Side-chain changes in a nanobody against a polymerase beta nucleotidyltransferase domain-containing protein

The starting design was a 124-residue nanobody, numbered here sequentially along the chain rather than by an antibody scheme. All structures and binding outcomes came from a prediction model, and none was measured in the laboratory.

Target sequence: MNAVNLVRIKKIDDELIDYIARLVTEVIAPEKIIVFGSYAYGTPGKESDIDILVIVKESSLPRYKRSIPLYKELSGILIPKDLLVYTEDEIDEWSEVPQSFITTICKKGRVIYEKDKA

Starting nanobody: QVKLEESGGGSVQTGGSLRLTCAASGRTSSILAVGWFRQAPGKEREFVSGINLNEDRTGYADSVKGRFTISRDNAKNTVDLQMNSLKPEDTAIYYCAARRFAYVIDKAERYDYWGQGTQVTVSS

Here is the predicted structure of the unmutated complex.
Amino acid sequence: MNAVNLVRIKKIDDELIDYIARLVTEVIAPEKIIVFGSYAYGTPGKESDIDILVIVKESSLPRYKRSIPLYKELSGILIPKDLLVYTEDEIDEWSEVPQSFITTICKKGRVIYEKDKA
Amino acid sequence: QVKLEESGGGSVQTGGSLRLTCAASGRTSSILAVGWFRQAPGKEREFVSGINLNEDRTGYADSVKGRFTISRDNAKNTVDLQMNSLKPEDTAIYYCAARRFAYVIDKAERYDYWGQGTQVTVSS
Repeated sequence: MNAVNLVRIKKIDDELIDYIARLVTEVIAPEKIIVFGSYAYGTPGKESDIDILVIVKESSLPRYKRSIPLYKELSGILIPKDLLVYTEDEIDEWSEVPQSFITTICKKGRVIYEKDKA
Repeated sequence: QVKLEESGGGSVQTGGSLRLTCAASGRTSSILAVGWFRQAPGKEREFVSGINLNEDRTGYADSVKGRFTISRDNAKNTVDLQMNSLKPEDTAIYYCAARRFAYVIDKAERYDYWGQGTQVTVSS
């Protein structure tokens, strides 16, 4: 699926979400990918963003740099995107704060990919 | 890491019913979708039915809508395909498949794990 490079998409569908998930697995080594925000929790408007949390086992990069290659690879998709990359340890650390932004994503978000751990 | 086993196949006359079961074992927490596919002699493998496990959304091929029902049993880690009003055209090897991605349940090439298949034969 690459016909979306020059076309603005006003509606998020299963094929687009699957394409994003597959692309993320090609760029980074995710343990889990979760969609959050209005698409996941509520009634998405006509101009909904794609909000994605990617959980990785570990990273040597500061958090703000981890998503840069994802934004680069997904730049052909013109829907506004919010891409977060957290390590498993960071997820565990936030799990002790029940109302945190990250804990809410993990509780209410939609899991779209899960790695088969060896 | 994930093993799928189909059961419930066999022979039945036109108009009969069969229930197929797909049992998953191993690291099943990574399975987010399950699909049934079938392949008749001399034909390509085709989608029959699938289910997205995080939302319990189901899909069916046009040729089986209204006759087949897919369902899951979380306690037993199984996905069943109830096949009613069977026709000779339903004769095929039926395969259970599973994937680590939640969406797009109808494309065989996107599935990660496959069972060995079970024969369904529908006679006139």

The nanobody's CDR3 lay across a target helix (Asp14 to Thr25) and a neighbouring strand (Arg110 to Glu114). Binder Phe101, Tyr103 and Val104 packed against this surface, while binder Ala102 made a backbone hydrogen bond with target Ile112. Binder Arg99 and Arg110 formed salt bridges with the helix's acidic residues. CDR2 met the strand, and CDR1 reached the target's C-terminal loop. Each variant was built on and compared with the incumbent, the best design up to that point. All changes were in the binder.

1. Tyr103→Phe removed the hydroxyl from a CDR3 ring that packed on target Asp14, Ile17 and Ile112. The predicted effect was positive, and the variant became the incumbent. Phenylalanine kept those contacts and added target Val35 and Arg110, although some CDR1 contacts were lost. The ring probably settled more easily into this partly hydrophobic pocket without a polar group to accommodate.

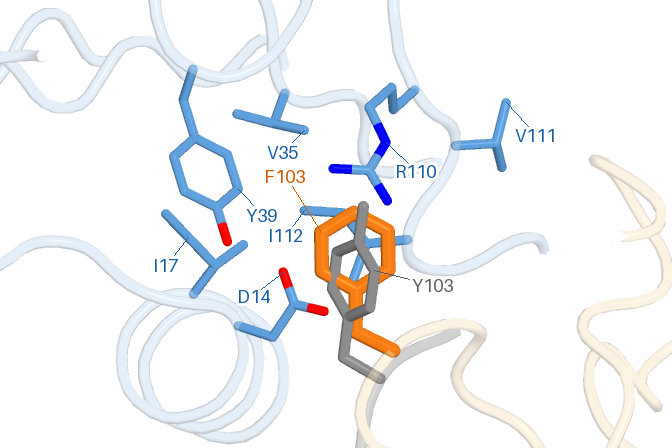
Tyr103→Phe is shown near target Ile17, Val35 and Ile112, with the old side chain gray, the new one orange and target residues blue. Here and below, any dashes link polar atoms that lie close in one sampled model; only those that persist from model to model count as bonds in the text.

2. Asn54→Tyr/Phe103→Tyr enlarged a CDR2 residue that grazed target Val111 and restored the hydroxyl in the pocket. The pair ranked far lower. Tyr54 packed on target Arg110 and Val111 and hydrogen-bonded to the Gly109 backbone. Tyr103 hydrogen-bonded to target Arg110 but lost Val35 and Ile112. Poorer pocket packing may have contributed, though the share of Tyr54 was unknown.

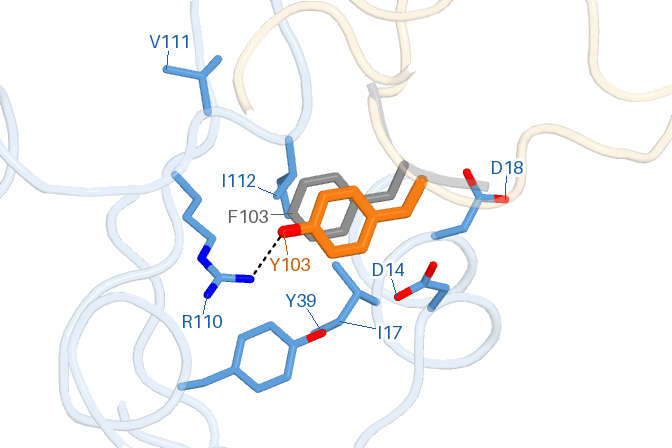
Phe103→Tyr is shown with target Asp14, Ile17, Arg110 and Ile112.

3. Leu32→Tyr replaced a CDR1 side chain resting on target Tyr113. It was predicted to weaken binding greatly. Tyrosine touched target Val111, Tyr113, Glu114 and Lys117 and hydrogen-bonded to Glu114. These added contacts did not explain the loss, but a rigid ring may have fitted poorly against the strand.

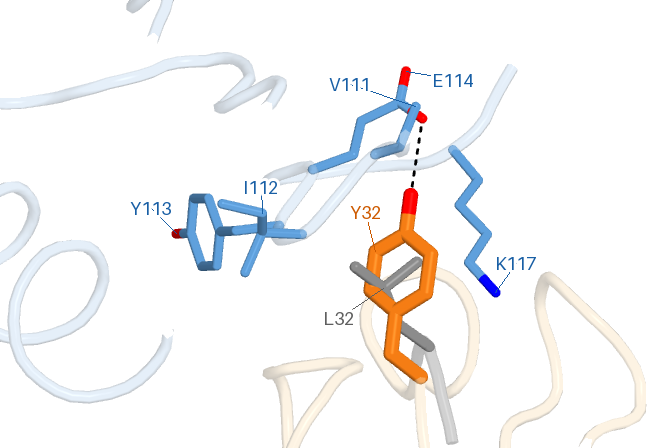
Leu32→Tyr is shown with target Val111, Tyr113, Glu114 and Lys117.

4. Leu53→Glu/Phe101→Leu altered a CDR2 residue with no steady target contact and a ring lying on target Ala21, Arg22, Thr25 and Tyr113. By the model, the variant was much less likely to bind. Glu53 only brushed target Arg110, and Leu101 no longer reached Thr25. Binder Glu55 lost its salt bridge to target Arg110 as binder Asp56 gained one. Either reduced coverage of the helix or the added charge could have been responsible.

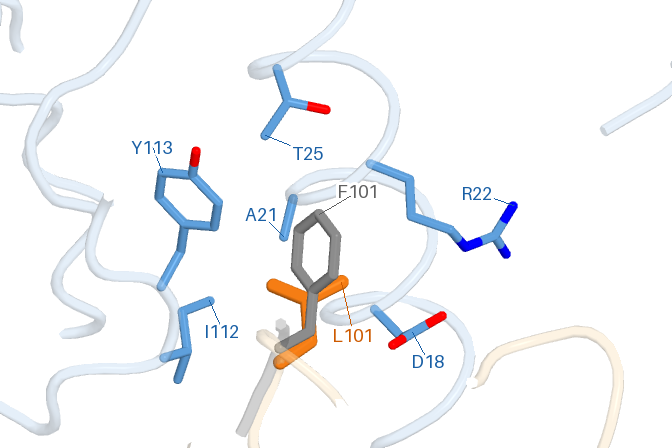
Phe101→Leu is shown with target Ala21, Arg22, Thr25 and Tyr113.

5. Phe103→Tyr/Val104→Pro changed the pocket ring and its neighbour, which packed on target Glu15 and Asp18. The predicted effect was strongly negative, and the model could not place the nanobody reliably. Proline restricts the backbone and may have distorted CDR3, adding to the cost of the hydroxyl.

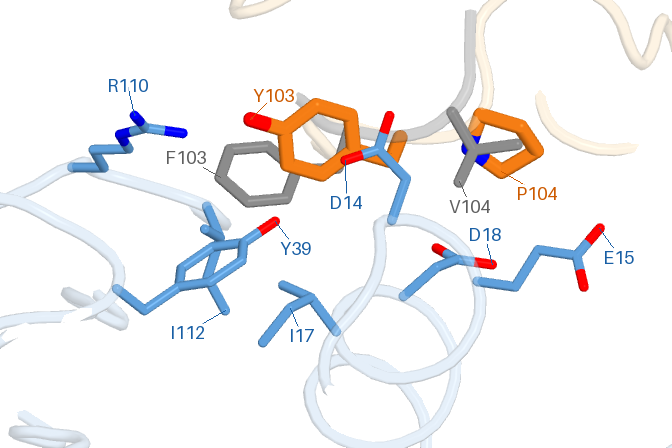
Phe103→Tyr/Val104→Pro is shown with target Glu15, Ile17, Asp18 and Ile112.

6. Leu32→Met/Asn54→Ser changed the residues that rested on target Tyr113 and grazed Val111, respectively. The pair was predicted to strengthen binding and became the incumbent. Met32 packed on both target residues, Ser54 hydrogen-bonded to the Val111 backbone, and binder Phe101 gained contact with target Ile112. A flexible hydrophobic chain and a short hydrogen-bonding one plausibly suited the strand, though neither change was tested alone.

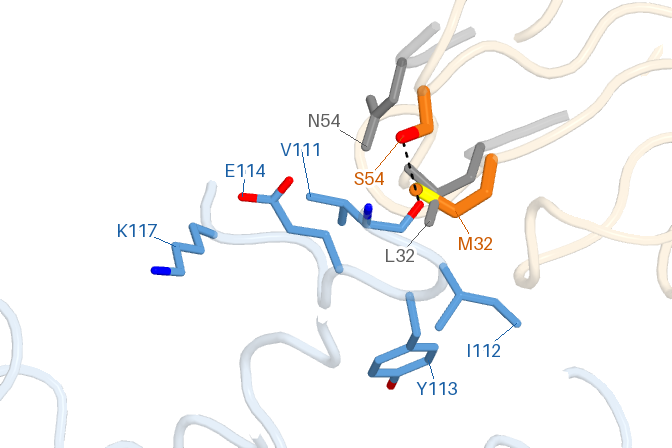
Leu32→Met/Asn54→Ser is shown with target Val111, Ile112 and Tyr113.

7. Met32→Tyr/Arg100→Lys replaced the methionine on target Val111 and Tyr113 and a CDR3 arginine in marginal contact with Ile112 and Tyr113. The variant ranked far lower. Lys100 packed on target Tyr113, while Tyr32 left that residue and again hydrogen-bonded to Glu114. Tyrosine was the likelier cause, given its effect alone in variant 3.

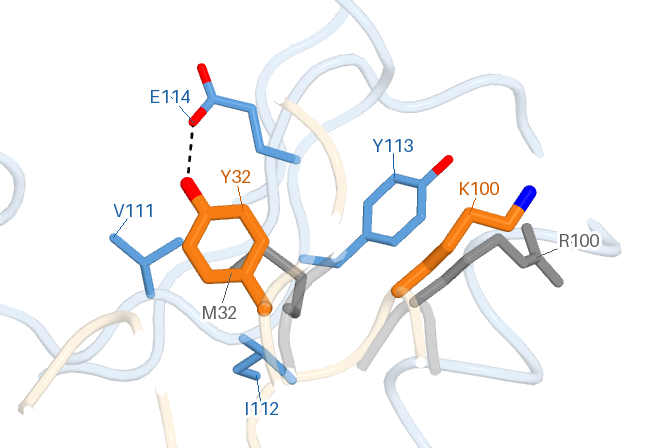
Met32→Tyr/Arg100→Lys is shown with target Val111, Tyr113 and Glu114.

8. Phe103→Tyr/Arg110→Tyr altered the pocket ring and the binder arginine that formed salt bridges with target Glu15 and Asp18. This was expected to hurt badly, and no dependable binding position emerged. Losing a positive charge opposite the acidic helix probably compounded the less favorable ring at 103.

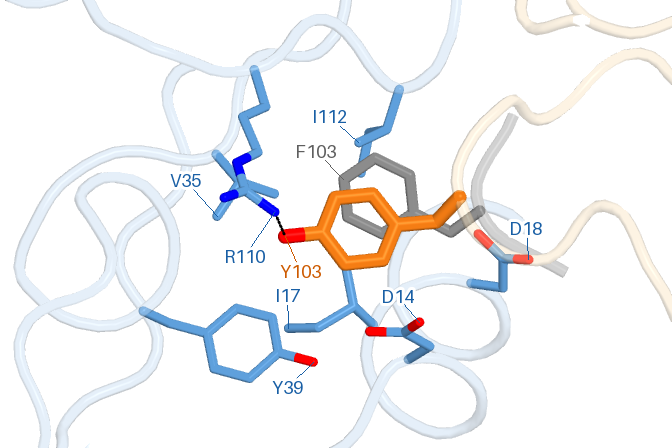
Phe103→Tyr is shown with target Ile17, Val35, Arg110 and Ile112.

9. Ser54→Lys replaced the side chain hydrogen-bonded to the backbone of target Val111. The predicted effect was negative. Lysine packed on Val111 and formed a salt bridge with target Glu114, but the hydrogen bond disappeared. An exposed charge pair was apparently a poor substitute.

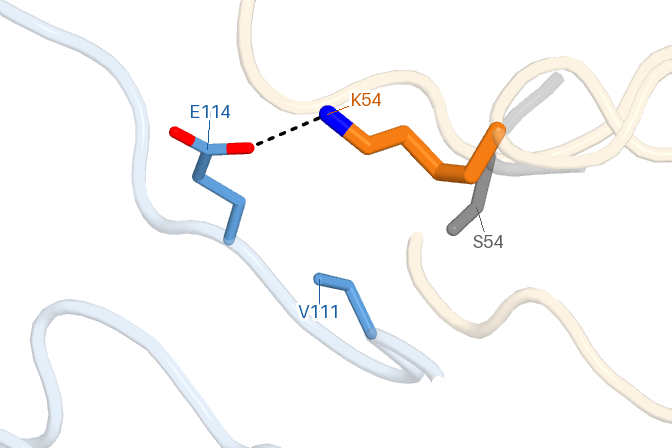
Ser54→Lys is shown with target Val111 and Glu114.

10. Ser54→Gly removed the same side chain from its contact with target Val111. This variant also ranked lower. Glycine made no steady contact, and binder Met32 lost its packing on target Tyr113. With both longer and shorter replacements faring worse, serine's hydrogen bond appeared useful.

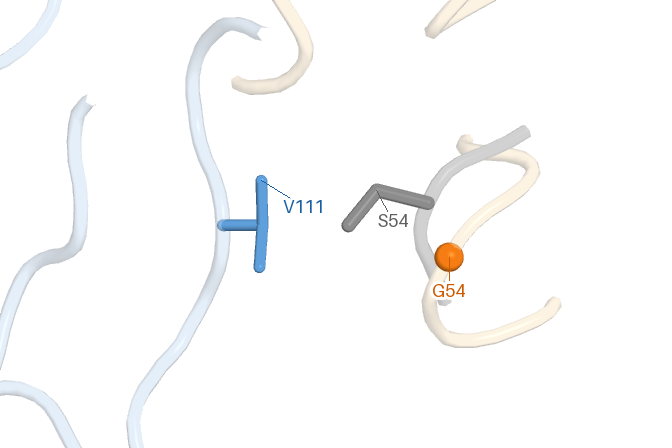
Ser54→Gly is shown with target Val111.

11. Phe101→Trp/Phe103→Arg changed both CDR3 rings, one lying between the target's helix and Tyr113, the other in the pocket by Ile17 and Val35. Predicted binding weakened sharply, leaving no trustworthy model of the complex. Tryptophan may have been too large, or arginine's charge unsuited to a partly hydrophobic pocket beside target Arg110.

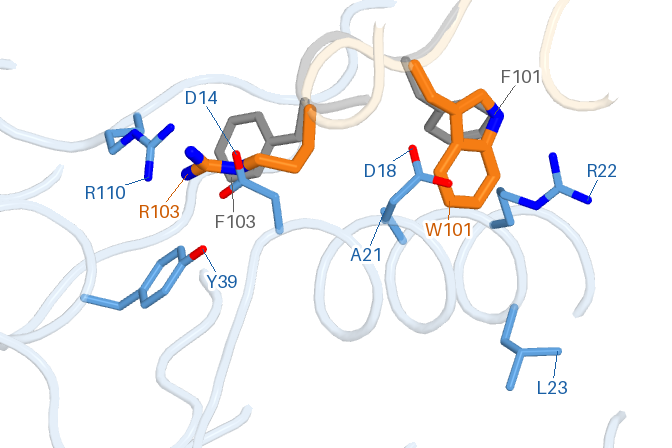
Phe101→Trp/Phe103→Arg is laid onto the earlier design's pose, with target Asp14, Ala21, Arg22 and Arg110.

12. Arg100→Asn/Val104→Ile replaced the arginine that skimmed target Ile112 and Tyr113 and the valine on Glu15 and Asp18. By the model, this variant was more likely to bind, and it became the incumbent. Asn100 packed on target Tyr113, Ile104 extended to Asp14, and binder Ser29 gained a backbone hydrogen bond to target Lys117. Both changes may have tightened packing, but their contributions were not separated.

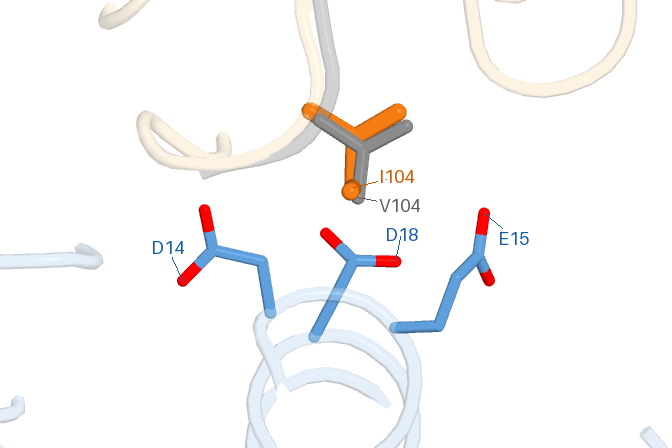
Val104→Ile is shown with target Asp14, Glu15 and Asp18.

13. Ile31→Gln changed a CDR1 residue whose backbone hydrogen-bonded to target Lys117. It was expected to hurt considerably. Glutamine made no steady contact, and binder Ser29 lost hydrogen bonds to target Asp116 and Lys117. New bonds from binder Asn100 and Tyr113 did not compensate. The isoleucine side chain may have held CDR1 in shape for these contacts.

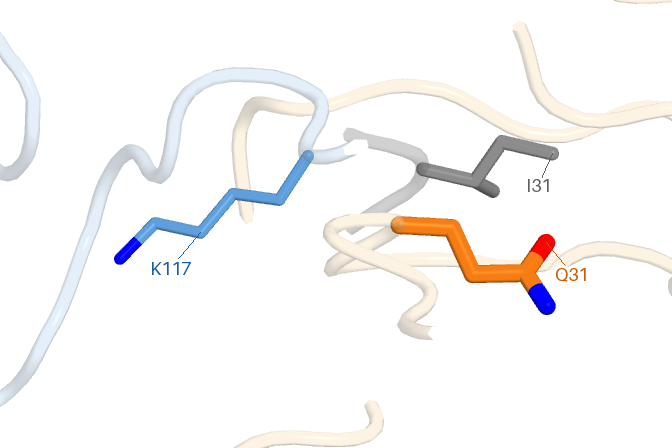
Ile31→Gln is shown with target Lys117.

14. Ser29→Phe/Lys107→Arg replaced a serine hydrogen-bonded to target Asp116 and Lys117 and a lysine in a salt bridge with Glu15. The variant ranked far lower, and its placement was uncertain. Arginine preserved the charge, whereas phenylalanine added bulk and removed a hydroxyl, making position 29 the more plausible, though unproven, cause.

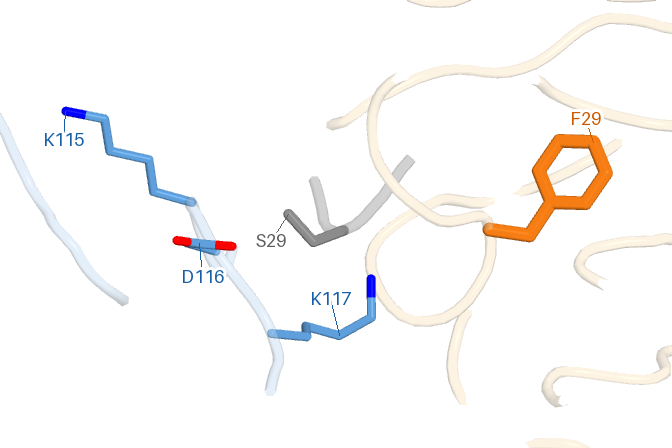
Ser29→Phe is laid onto the earlier design's pose, with target Lys115, Asp116 and Lys117.

15. Phe103→Val shrank the residue packed on target Asp14, Ile17, Val35, Arg110 and Ile112. The predicted effect was strongly negative. Valine picked up target Asp18 but no longer reached Val35 or Arg110. Hydrophobicity alone therefore seemed insufficient without the reach to fill the pocket.

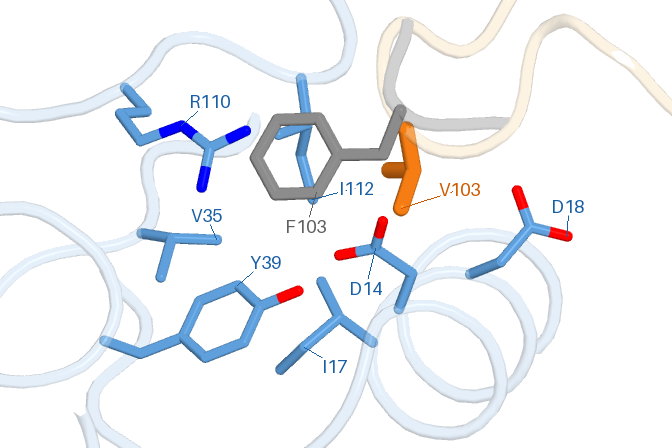
Phe103→Val is shown with target Ile17, Asp18, Val35 and Arg110.

16. Ser30→Tyr/Phe101→Val altered a serine in light contact with target Glu114, Lys115 and Lys117 and the ring spanning helix and strand. The pair was predicted to weaken binding severely, and the model settled on no reliable arrangement. Valine was probably too short to span that gap, although tyrosine could also have crowded the target loop.

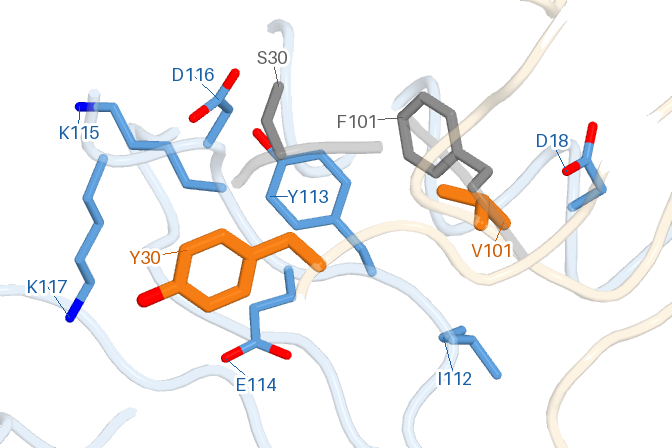
Ser30→Tyr/Phe101→Val is shown with target Ile112, Tyr113, Glu114 and Lys117.

17. Ser29→Glu/Phe101→Asp put acids in place of the serine bonded to target Asp116 and Lys117 and the ring on Ala21, Arg22, Thr25, Ile112 and Tyr113. By the model, binding was far less likely, and the complex could not be placed with confidence. Glu29 may have repelled target Asp116, while Asp101 would have given up broad packing and put a charge near target Asp18.

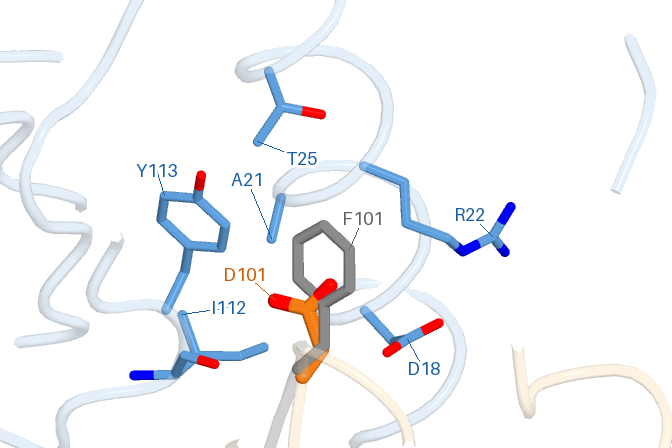
Phe101→Asp is laid onto the earlier design's pose, with target Asp18, Ala21, Arg22 and Tyr113.

The best design was variant 12, carrying Leu32→Met/Asn54→Ser/Arg100→Asn/Tyr103→Phe/Val104→Ile. It ranked far higher than the starting design, and its predicted interface was confident.

Final nanobody: QVKLEESGGGSVQTGGSLRLTCAASGRTSSIMAVGWFRQAPGKEREFVSGINLSEDRTGYADSVKGRFTISRDNAKNTVDLQMNSLKPEDTAIYYCAARNFAFIIDKAERYDYWGQGTQVTVSS

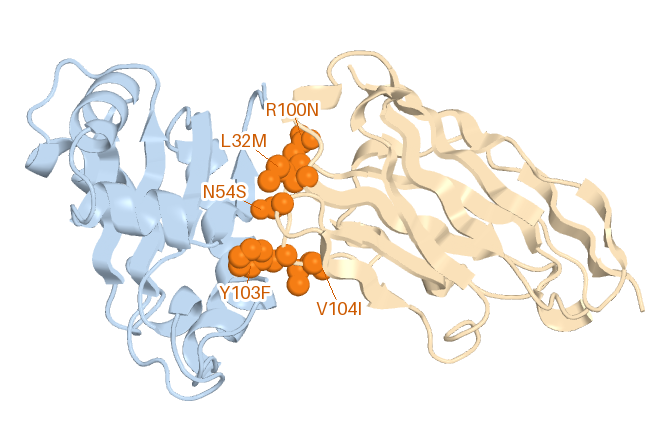
The final complex is shown with the target pale blue, the binder pale orange and the side chains that differ from the start as orange spheres.

For this target, the predictions favored two CDR3 phenylalanines flanking the backbone bond from binder Ala102 to target Ile112. Phe103 filled the pocket by target Ile17, Val35 and Ile112, where tyrosine and valine each ranked lower. Phe101 spanned helix and strand, and every replacement ranked far lower, though always alongside another change. Against the acidic helix, the favored design placed Ile104 and the positive charges of binder Arg99, Lys107 and Arg110. Along the strand, it used flexible Met32, compact Asn100 and the small hydrogen-bonding Ser54, while Ser29 and Ile31 held the target's C-terminal loop.

The predictions argued against tyrosine at binder position 32, glutamine at 31, and lysine or glycine at 54. Less certainly, they disfavored bulky or acidic residues at 29, proline at 104 and loss of the binder's charge at 110. Added hydrogen bonds or salt bridges did not by themselves improve predicted binding.